# Side-chain changes in a nanobody directed at a DUF1883 protein

The surface covered by the binder was a largely helical face of a DUF1883 domain-containing protein from Sphingobacterium. At its centre lay a helix near the C-terminus, where hydrophobic side chains were interspersed with glutamines and a glutamate. The binder was a 121-residue nanobody.

Target sequence: MCSLRTLSQIGETLVTQAACCGVIHIWHNNLILRLSITGLRNFSKFLNGILFEADCVEFPSGEWKVIIDTPSPEIRFAMEQNEFSDFKHAVQQALLMHEVYVIMEN

Starting nanobody: EVQLVESGGGTVQPGGSLRLSCEVSGTISSNAALGWDRQAPGKQRELVATILLTGRIAYADSVKGRFAISRDKDKNTVYLEMNNLKPEDTAVYYCDVFQLDPRTGGILNSWGQGTQVTVSS

Modelled complex:
């Protein structure tokens, strides 16, 4: 059985890495994204390029959310400001903790 | 630019304790990790403890259960409590910062000048 280690947990976002293969899972509410470490790094850069106030759209209920593409073109996230902030920070912290663990386990 | 100044090193007998301090000045990002490395003579540098600004902590197996890292946000200071010290803990201890570069996804690392810890009978 492949053990998981937690890279970050902020709000409704948990990022884990499988010890056996290095696969990254981003657990966000009811969705799980599966990424390589390189994919996570690219996703972090992608998220850093999103400016909530410039990129948000108004939903019919009056809520303002950003739309975030996933690797599956049929599925996108829609996040309000605090949710997006937590999500982005969780991804960024996951990259940092990955490097910390690599250094410590060398 | 960040500056890190270590203090609290010294000589103790096996089984003794020391508390290291690191004063952090300058600007660090909200997604940084602060930590302690050590390097013994003739050995590779080893990251022994880290604390993220969010409070998440990691330890190397060699010090787990004996060392405790903590942070005082008001004083902008990071501590390493070292207990049950052993001769193999003899090293220069460096305070580190790791910062994510969000543009590249890479990690930037800075450290201070170090403080000597010697464990000998």
């Amino acid at each position: 059985m492949c053990s998981l280690r937690t890279l970050s947990q902020i709000g409704e976002t948990l990022v884990t890495q499988a010890a056996c293969c290095g696969v990254i899972h981003i657990w966000h509410n009811n969705l799980i994204l599966r990424l390589s470490i390189t994919g996570l790094r690219n996703f972090s850069k992608f998220l850093n390029g999103i400016l909530f106030e410039a990129d948000c759209v108004e939903f019919p209920s009056g809520e303002w959310k950003v739309i975030i593409d996933t690797p599956s073109p049929e599925i996108r996230f829609a996040m309000e400001q605090n949710e997006f902030s937590d999500f982005k920070h969780a991804v960024q912290q996951a990259l940092l903790m990955h490097e910390v663990y690599v250094i410590m386990e060398n | 630019e960040v500056q890190l100044v270590e203090s609290g090193g010294g000589t103790v007998q096996p089984g003794g304790s020391l508390r290291l301090s690191c004063e952090v000045s300058g600007t660090i990002s909200s997604n940084a990790a602060l930590g302690w490395d050590r390097q013994a003579p003739g050995k590779q540098r080893e990251l022994v403890a880290t604390i993220l600004l969010t409070g998440r902590i990691a330890y190397a197996d060699s010090v787990k259960g004996r060392f405790a890292i903590s942070r005082d946000k008001d004083k902008n200071t990071v501590y390493l409590e070292m207990n049950n010290l052993k001769p193999e803990d003899t090293a220069v201890y460096y305070c580190d910062v790791f910062q994510l570069d969000p543009r590249t996804g890479g990690i930037l690392n800075s450290w201070g000048q170090g403080t000597q810890v010697t464990v000998s009978s």

Residues are numbered sequentially along each chain, without an antibody numbering scheme. All structures and binding outcomes were computed predictions, not measurements. Every change was made in the nanobody, and each variant was compared with the working design, the best obtained up to that point.

## 1. A58R/T104P/I107T

In CDR2, A58 lay against target M104; in CDR3, T104 grazed target K45 and I107 packed on target L96 and E99. In the prediction, A58R/T104P/I107T seemed to diminish affinity. No reliable pose emerged, so any cost of placing charged or polar groups beside hydrophobic residues remained conjecture.

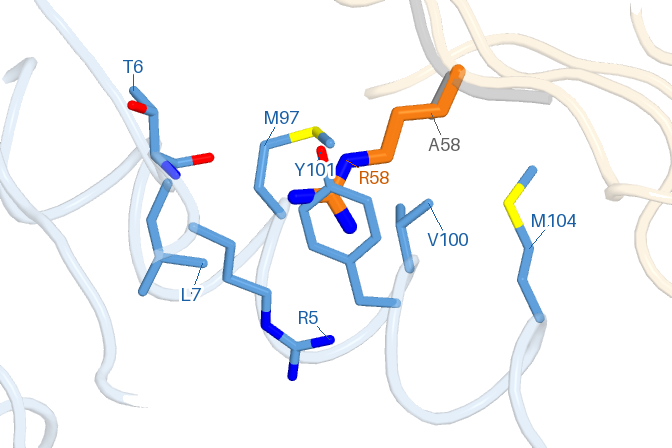
A58R overlaid on the earlier pose near target M97, V100 and M104, with the old side chain gray, the new one orange and target residues blue. These views use one predicted model apiece and draw its polar contacts as dashes; the text follows the consensus of the predictions, so the two can differ.

## 2. N109R

N109, in CDR3, had no consistent target contact. N109R was predicted to be favorable for binding and entered the working design. The arginine packed on target I103, probably because its long aliphatic stem could reach a surface that asparagine could not.

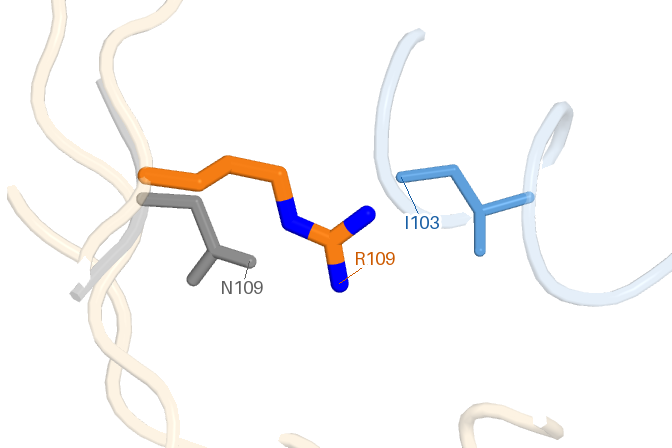
N109R beside target I103.

## 3. N31F/A58F/R109S

N31, in CDR1, hydrogen-bonded to target Q92, while A58 and R109 touched target M104 and I103, respectively. In this variant, the modelled association was far weaker than in the working design. No dependable pose was found; the two phenylalanines may have crowded the interface, and serine probably lacked arginine's reach.

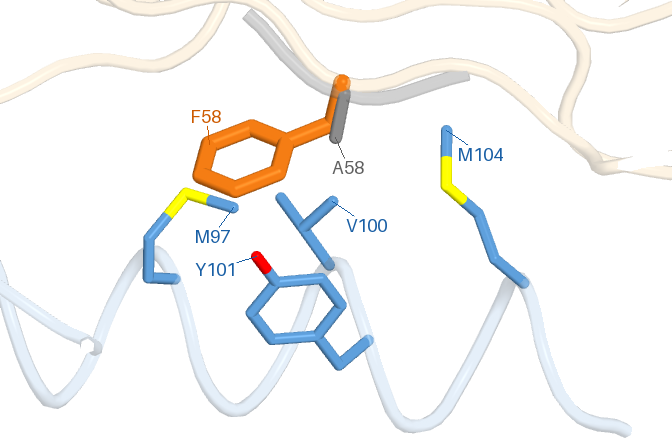
A58F overlaid on the earlier pose near target M97, V100 and M104.

## 4. N31G/F98R/I107V

These changes replaced N31, bonded to target Q92, and two CDR3 residues: F98, on target I103, and I107, on target L96 and E99. Predicted binding came out far weaker, without a credible pose. Burying arginine against a hydrophobic patch was a plausible cause, although it was not tested alone.

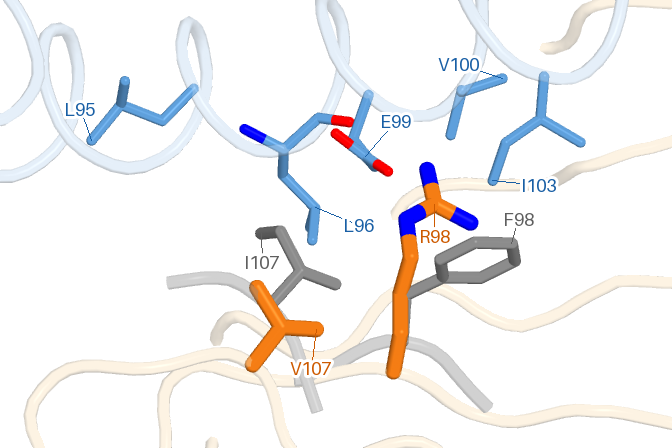
F98R and I107V overlaid on the earlier pose near target L96, E99 and I103.

## 5. G106Y

G106, in CDR3, made no lasting target contact. The G106Y substitution enhanced predicted affinity and was kept. Tyrosine packed on target R41, and binder F98 gained contact with target E99. Aromatic rings pair well with arginine, which may explain the gain.

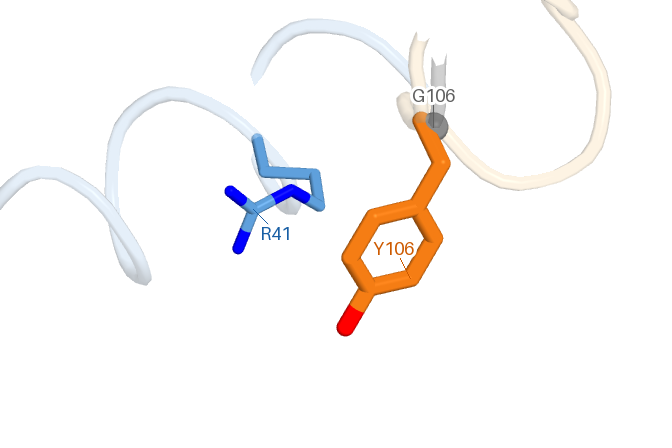
G106Y beside target R41.

## 6. A58V/F98L/P102T

A58 touched target M104, F98 touched target E99 and I103, and P102 in CDR3 packed on target N48 and bonded to it through the backbone. Together, the changes seemed to enhance modelled affinity and were carried forward.

V58 reached target M97 as well as M104, L98 lay on target V100 and I103, and T102 kept only the backbone bond. Binder R56 gained hydrogen bonds to target Y101 and the backbone of target L7. Aliphatic side chains of moderate size probably fitted the helix better, though no single change could be credited.

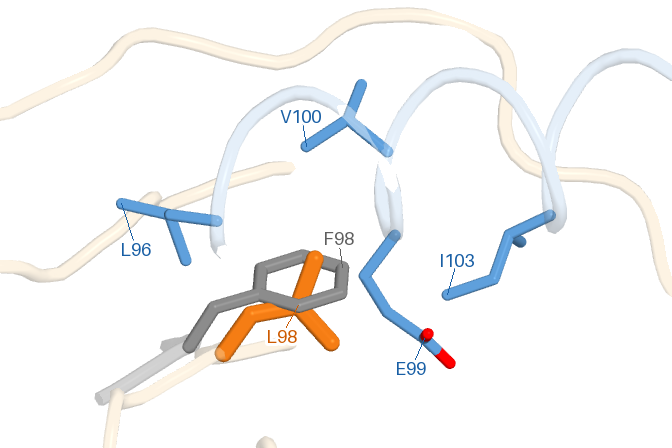
F98L among target L96, E99, V100 and I103.

## 7. N31V/R56V/G105A

N31 bonded to target Q92, and the backbone of G105 in CDR3 to target R41. R56, in CDR2, packed on target M97 and bonded to target Y101 and the T6 and L7 backbone. The combination was predicted to be strongly unfavorable.

V31 had no stable contact, V56 retained only target M97, and A105 packed on target R41 and K45. Binder L98 and L100 also lost target I103 and L95, respectively. The missing hydrogen bonds may have loosened the interface.

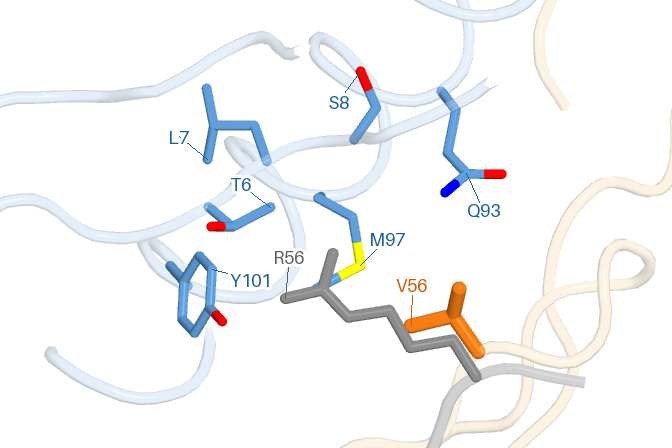
R56V near target T6, L7, M97 and Y101.

## 8. L100F/G105N/I107F

Within CDR3, L100 packed on target Q92 and L95, G105 bonded to target R41, and I107 covered target L96 and E99. This variant's computed association was far weaker than the working design's. No pose could be trusted, perhaps because two added rings overfilled the space along the helix.

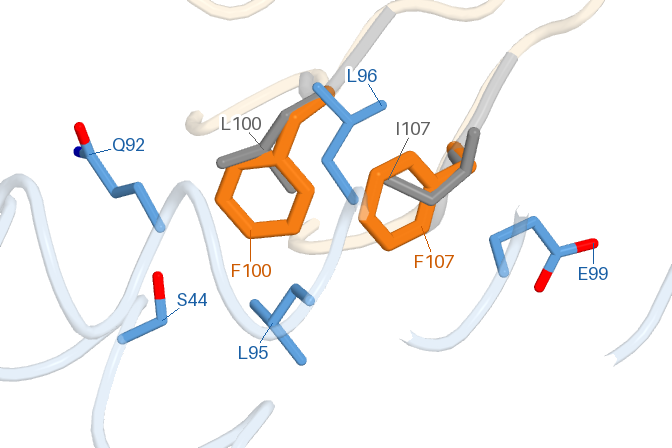
I107F and L100F overlaid on the earlier pose near target Q92, L95, L96 and E99.

## 9. N31V/G105A

This pair again altered N31 and G105, bonded to target Q92 and R41, but left R56 in place. Predicted binding came out far weaker. V31 again found no steady partner, A105 packed on target R41 and K45, and binder L52 and L100 lost target Q93 and L95, respectively. R56V was therefore not needed to explain the loss in variant 7.

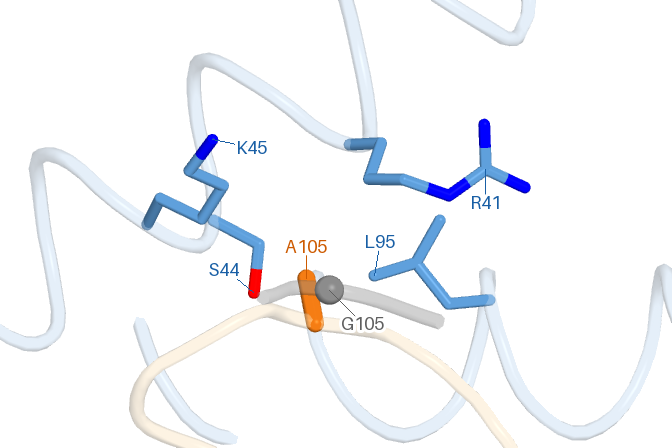
G105A near target R41, S44 and K45.

## 10. A32S/G105A

A32, in CDR1, only brushed target L96, and G105 made its backbone bond to target R41. The two substitutions enhanced predicted affinity and were retained.

S32 remained marginal, A105 packed on target R41 and K45, and binder N31 gained a hydrogen bond to target Q93. The comparison with variant 9 suggested that N31V had been costly in that background, since valine gave up a hydrogen bond without finding replacement packing.

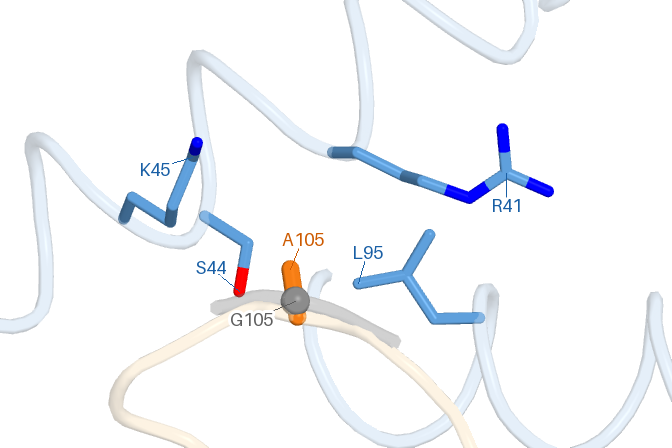
G105A beside target R41, K45 and L95.

## 11. L52F/T54S

In CDR2, L52 rested on target L96 and M97, and T54 on target Q93. L52F/T54S seemed to diminish modelled affinity sharply and gave no reliable pose. A rigid ring may have fitted poorly on the helix, while serine removed a potentially useful methyl group.

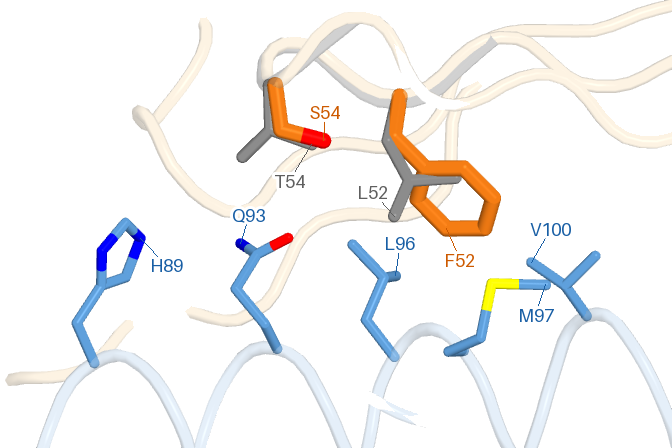
L52F and T54S overlaid on the earlier pose near target Q93, L96 and M97.

## 12. N31S/L98F/R103K

N31 bonded to target Q92 and Q93, L98 packed on target V100 and I103, and R103 in CDR3 skimmed target K45 and N48. The set was predicted to be highly unfavorable, and its pose was unresolved. Serine may have been too short for both glutamines; phenylalanine at 98 had supported a pose earlier and was unlikely to be the whole cause.

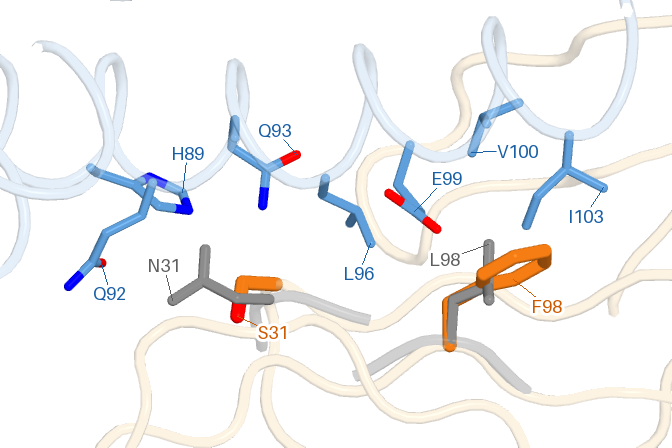
L98F and N31S overlaid on the earlier pose near target Q92, Q93, V100 and I103.

## 13. S32T/T54N/I107Y

S32 grazed target L96, T54 touched target Q93, and I107 packed on target L96 and E99. In this variant, the predicted association was far weaker. The nanobody adopted another pose, in which N54 lacked a partner and Y107 packed on target Y101 and M104 and bonded to target E105. Tyrosine may have been too large for the original site.

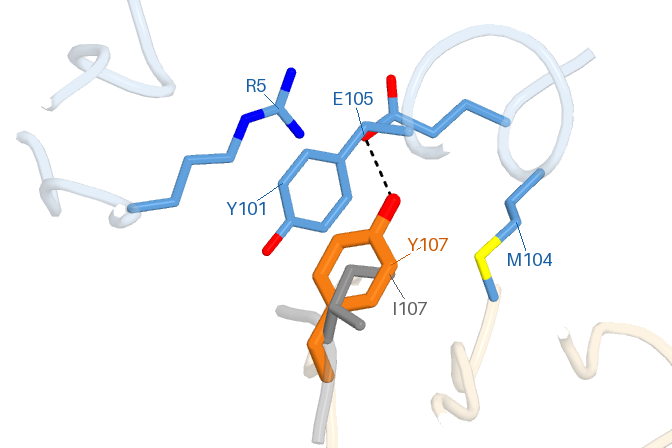
I107Y near target Y101, M104 and E105, with the old binder overlaid on the new pose.

## 14. N31P/I107S

N31 engaged target Q92 and Q93, and I107 lay over target L96 and E99. With both replaced, computed binding came out far weaker. The pose again shifted, placing P31 on target M104 and bonding S107 to target Y101. Proline's backbone constraint or the loss of hydrophobic packing at 107 could each have contributed.

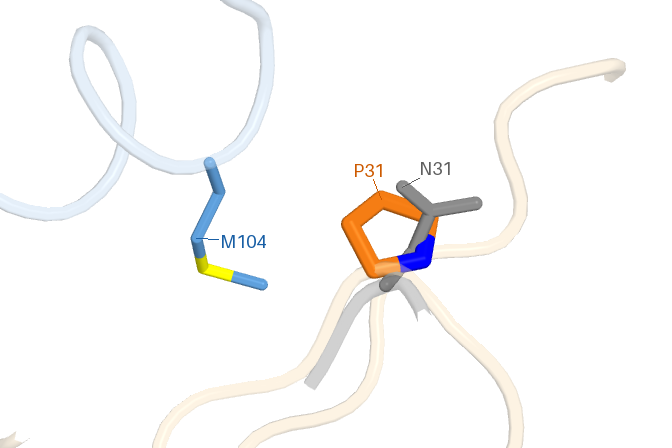
N31P near target M104, with the old binder overlaid on the new pose.

## 15. S30E/N31V/I107V

S30, in CDR1, lightly touched target Q93, N31 bonded to target Q92 and Q93, and I107 packed on target L96 and E99. The substitutions enhanced predicted affinity and joined the working design.

E30 stayed peripheral and V107 preserved the isoleucine's contacts. Unlike in variants 7 and 9, V31 packed on target Q92, Q93 and L96. Its value apparently depended on its neighbours, with E30, S32 or V107 perhaps helping to seat it.

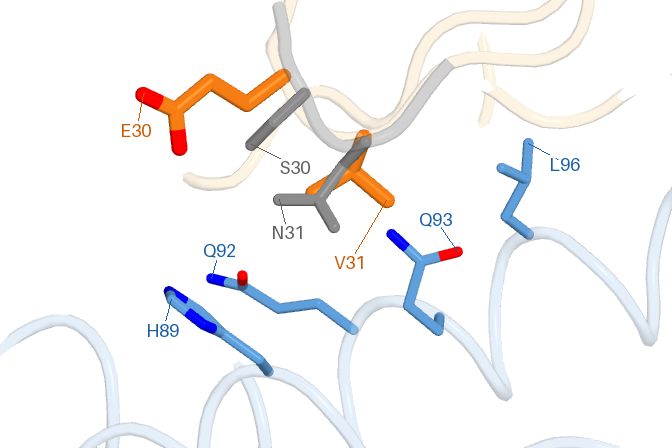
N31V and S30E near target Q92, Q93 and L96.

## 16. S32K/T50L

S32 lay at the edge of target L96, and T50 in CDR2 packed on target V100. S32K/T50L seemed to reduce predicted affinity greatly, leaving no convincing pose. Both replacements were larger and may have held the nanobody away from the helix.

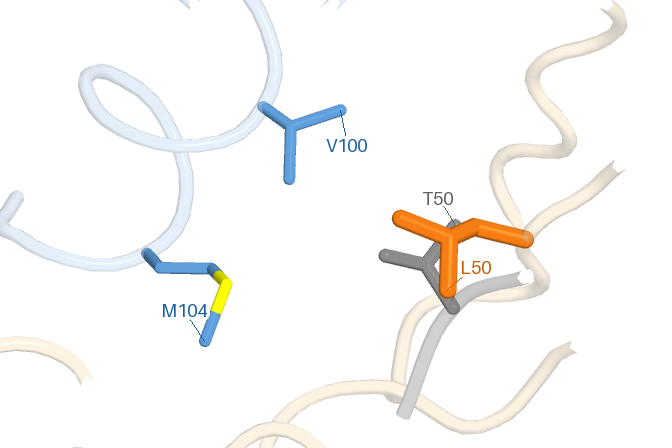
T50L near target V100 and M104.

## 17. V31M/Y59R/L100V

V31 covered target Q92, Q93 and L96, Y59 in CDR2 brushed target M104, and L100 packed on target Q92 and L95. The combination was predicted to be strongly unfavorable.

M31 exchanged target L96 for H89, the valine at 100 exchanged target Q92 for L96, and R59 remained marginal. These modest rearrangements did not explain so large a loss.

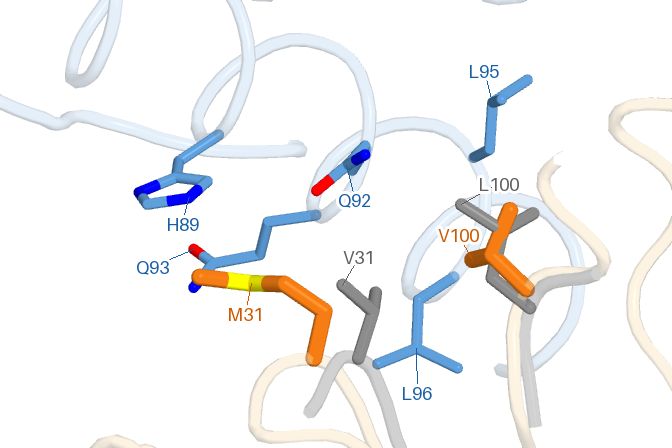
V31M and L100V near target H89, Q92, L95 and L96.

## 18. E30K/Y59R/A105G

E30 and Y59 made slight contact with target Q93 and M104, respectively, while A105 packed on target R41 and K45. In this variant, the modelled association was far weaker. K30 had no steady contact, R59 grazed target L96, and the G105 backbone bonded to target R5. Losing alanine's packing may have displaced CDR3, although Y59R, shared with variant 17, was also suspect.

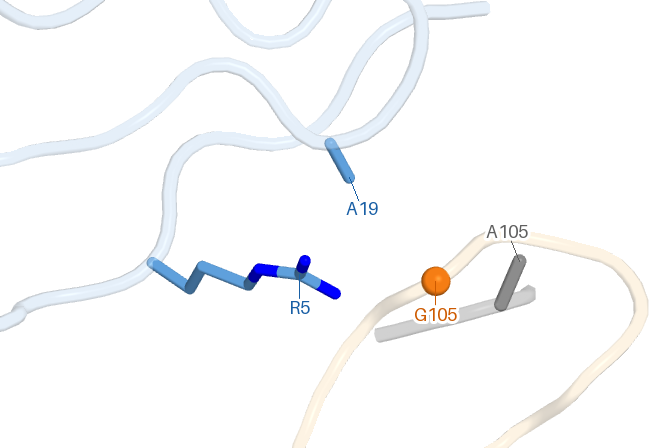
A105G near target R5 and A19, with the old binder overlaid on the new pose.

## The resulting design

Variant 15 was the best overall, carrying S30E/N31V/A32S/A58V/F98L/P102T/G105A/G106Y/I107V/N109R. Its interface was confidently modelled, and its predicted binding was far better than that of the starting nanobody.

Final nanobody: EVQLVESGGGTVQPGGSLRLSCEVSGTISEVSALGWDRQAPGKQRELVATILLTGRIVYADSVKGRFAISRDKDKNTVYLEMNNLKPEDTAVYYCDVLQLDTRTAYVLRSWGQGTQVTVSS

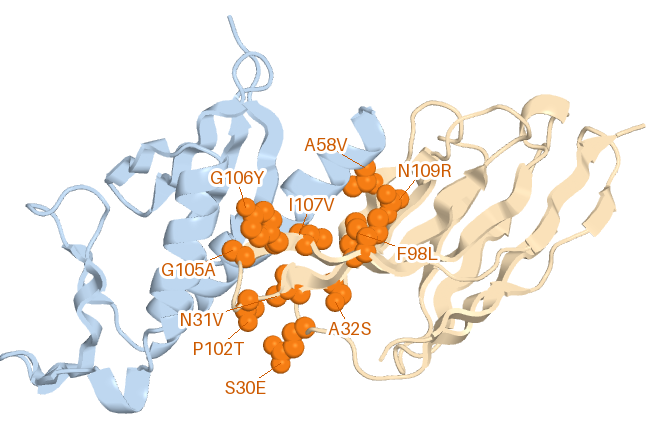
The final complex, with the target pale blue, the binder pale orange and side chains differing from the start as orange spheres.

## What the predictions favored

The predictions favored compact, mostly aliphatic side chains over target L95, L96, M97, V100, I103 and M104. The binder supplied A33, framework L47, T50, L52, V58, L98, L100 and V107. Target Q92 and Q93 accepted either hydrogen bonds from binder N31 or, in a suitable background, packing from V31, with binder T54 alongside.

At the margins, binder R56 bonded to target Y101 and the T6 and L7 backbone, while A105 and Y106 covered target R41. Tyrosine at 106 and arginine at 109, which reached target I103, were the only changes shown individually to improve predicted binding.

The predictions argued against bulky replacements at binder positions 50, 52, 58, 100 and 107, against arginine at 59 or 98, and against polar residues at 107. Each of these was tested only alongside other changes, so the warnings apply most firmly to the combinations tried.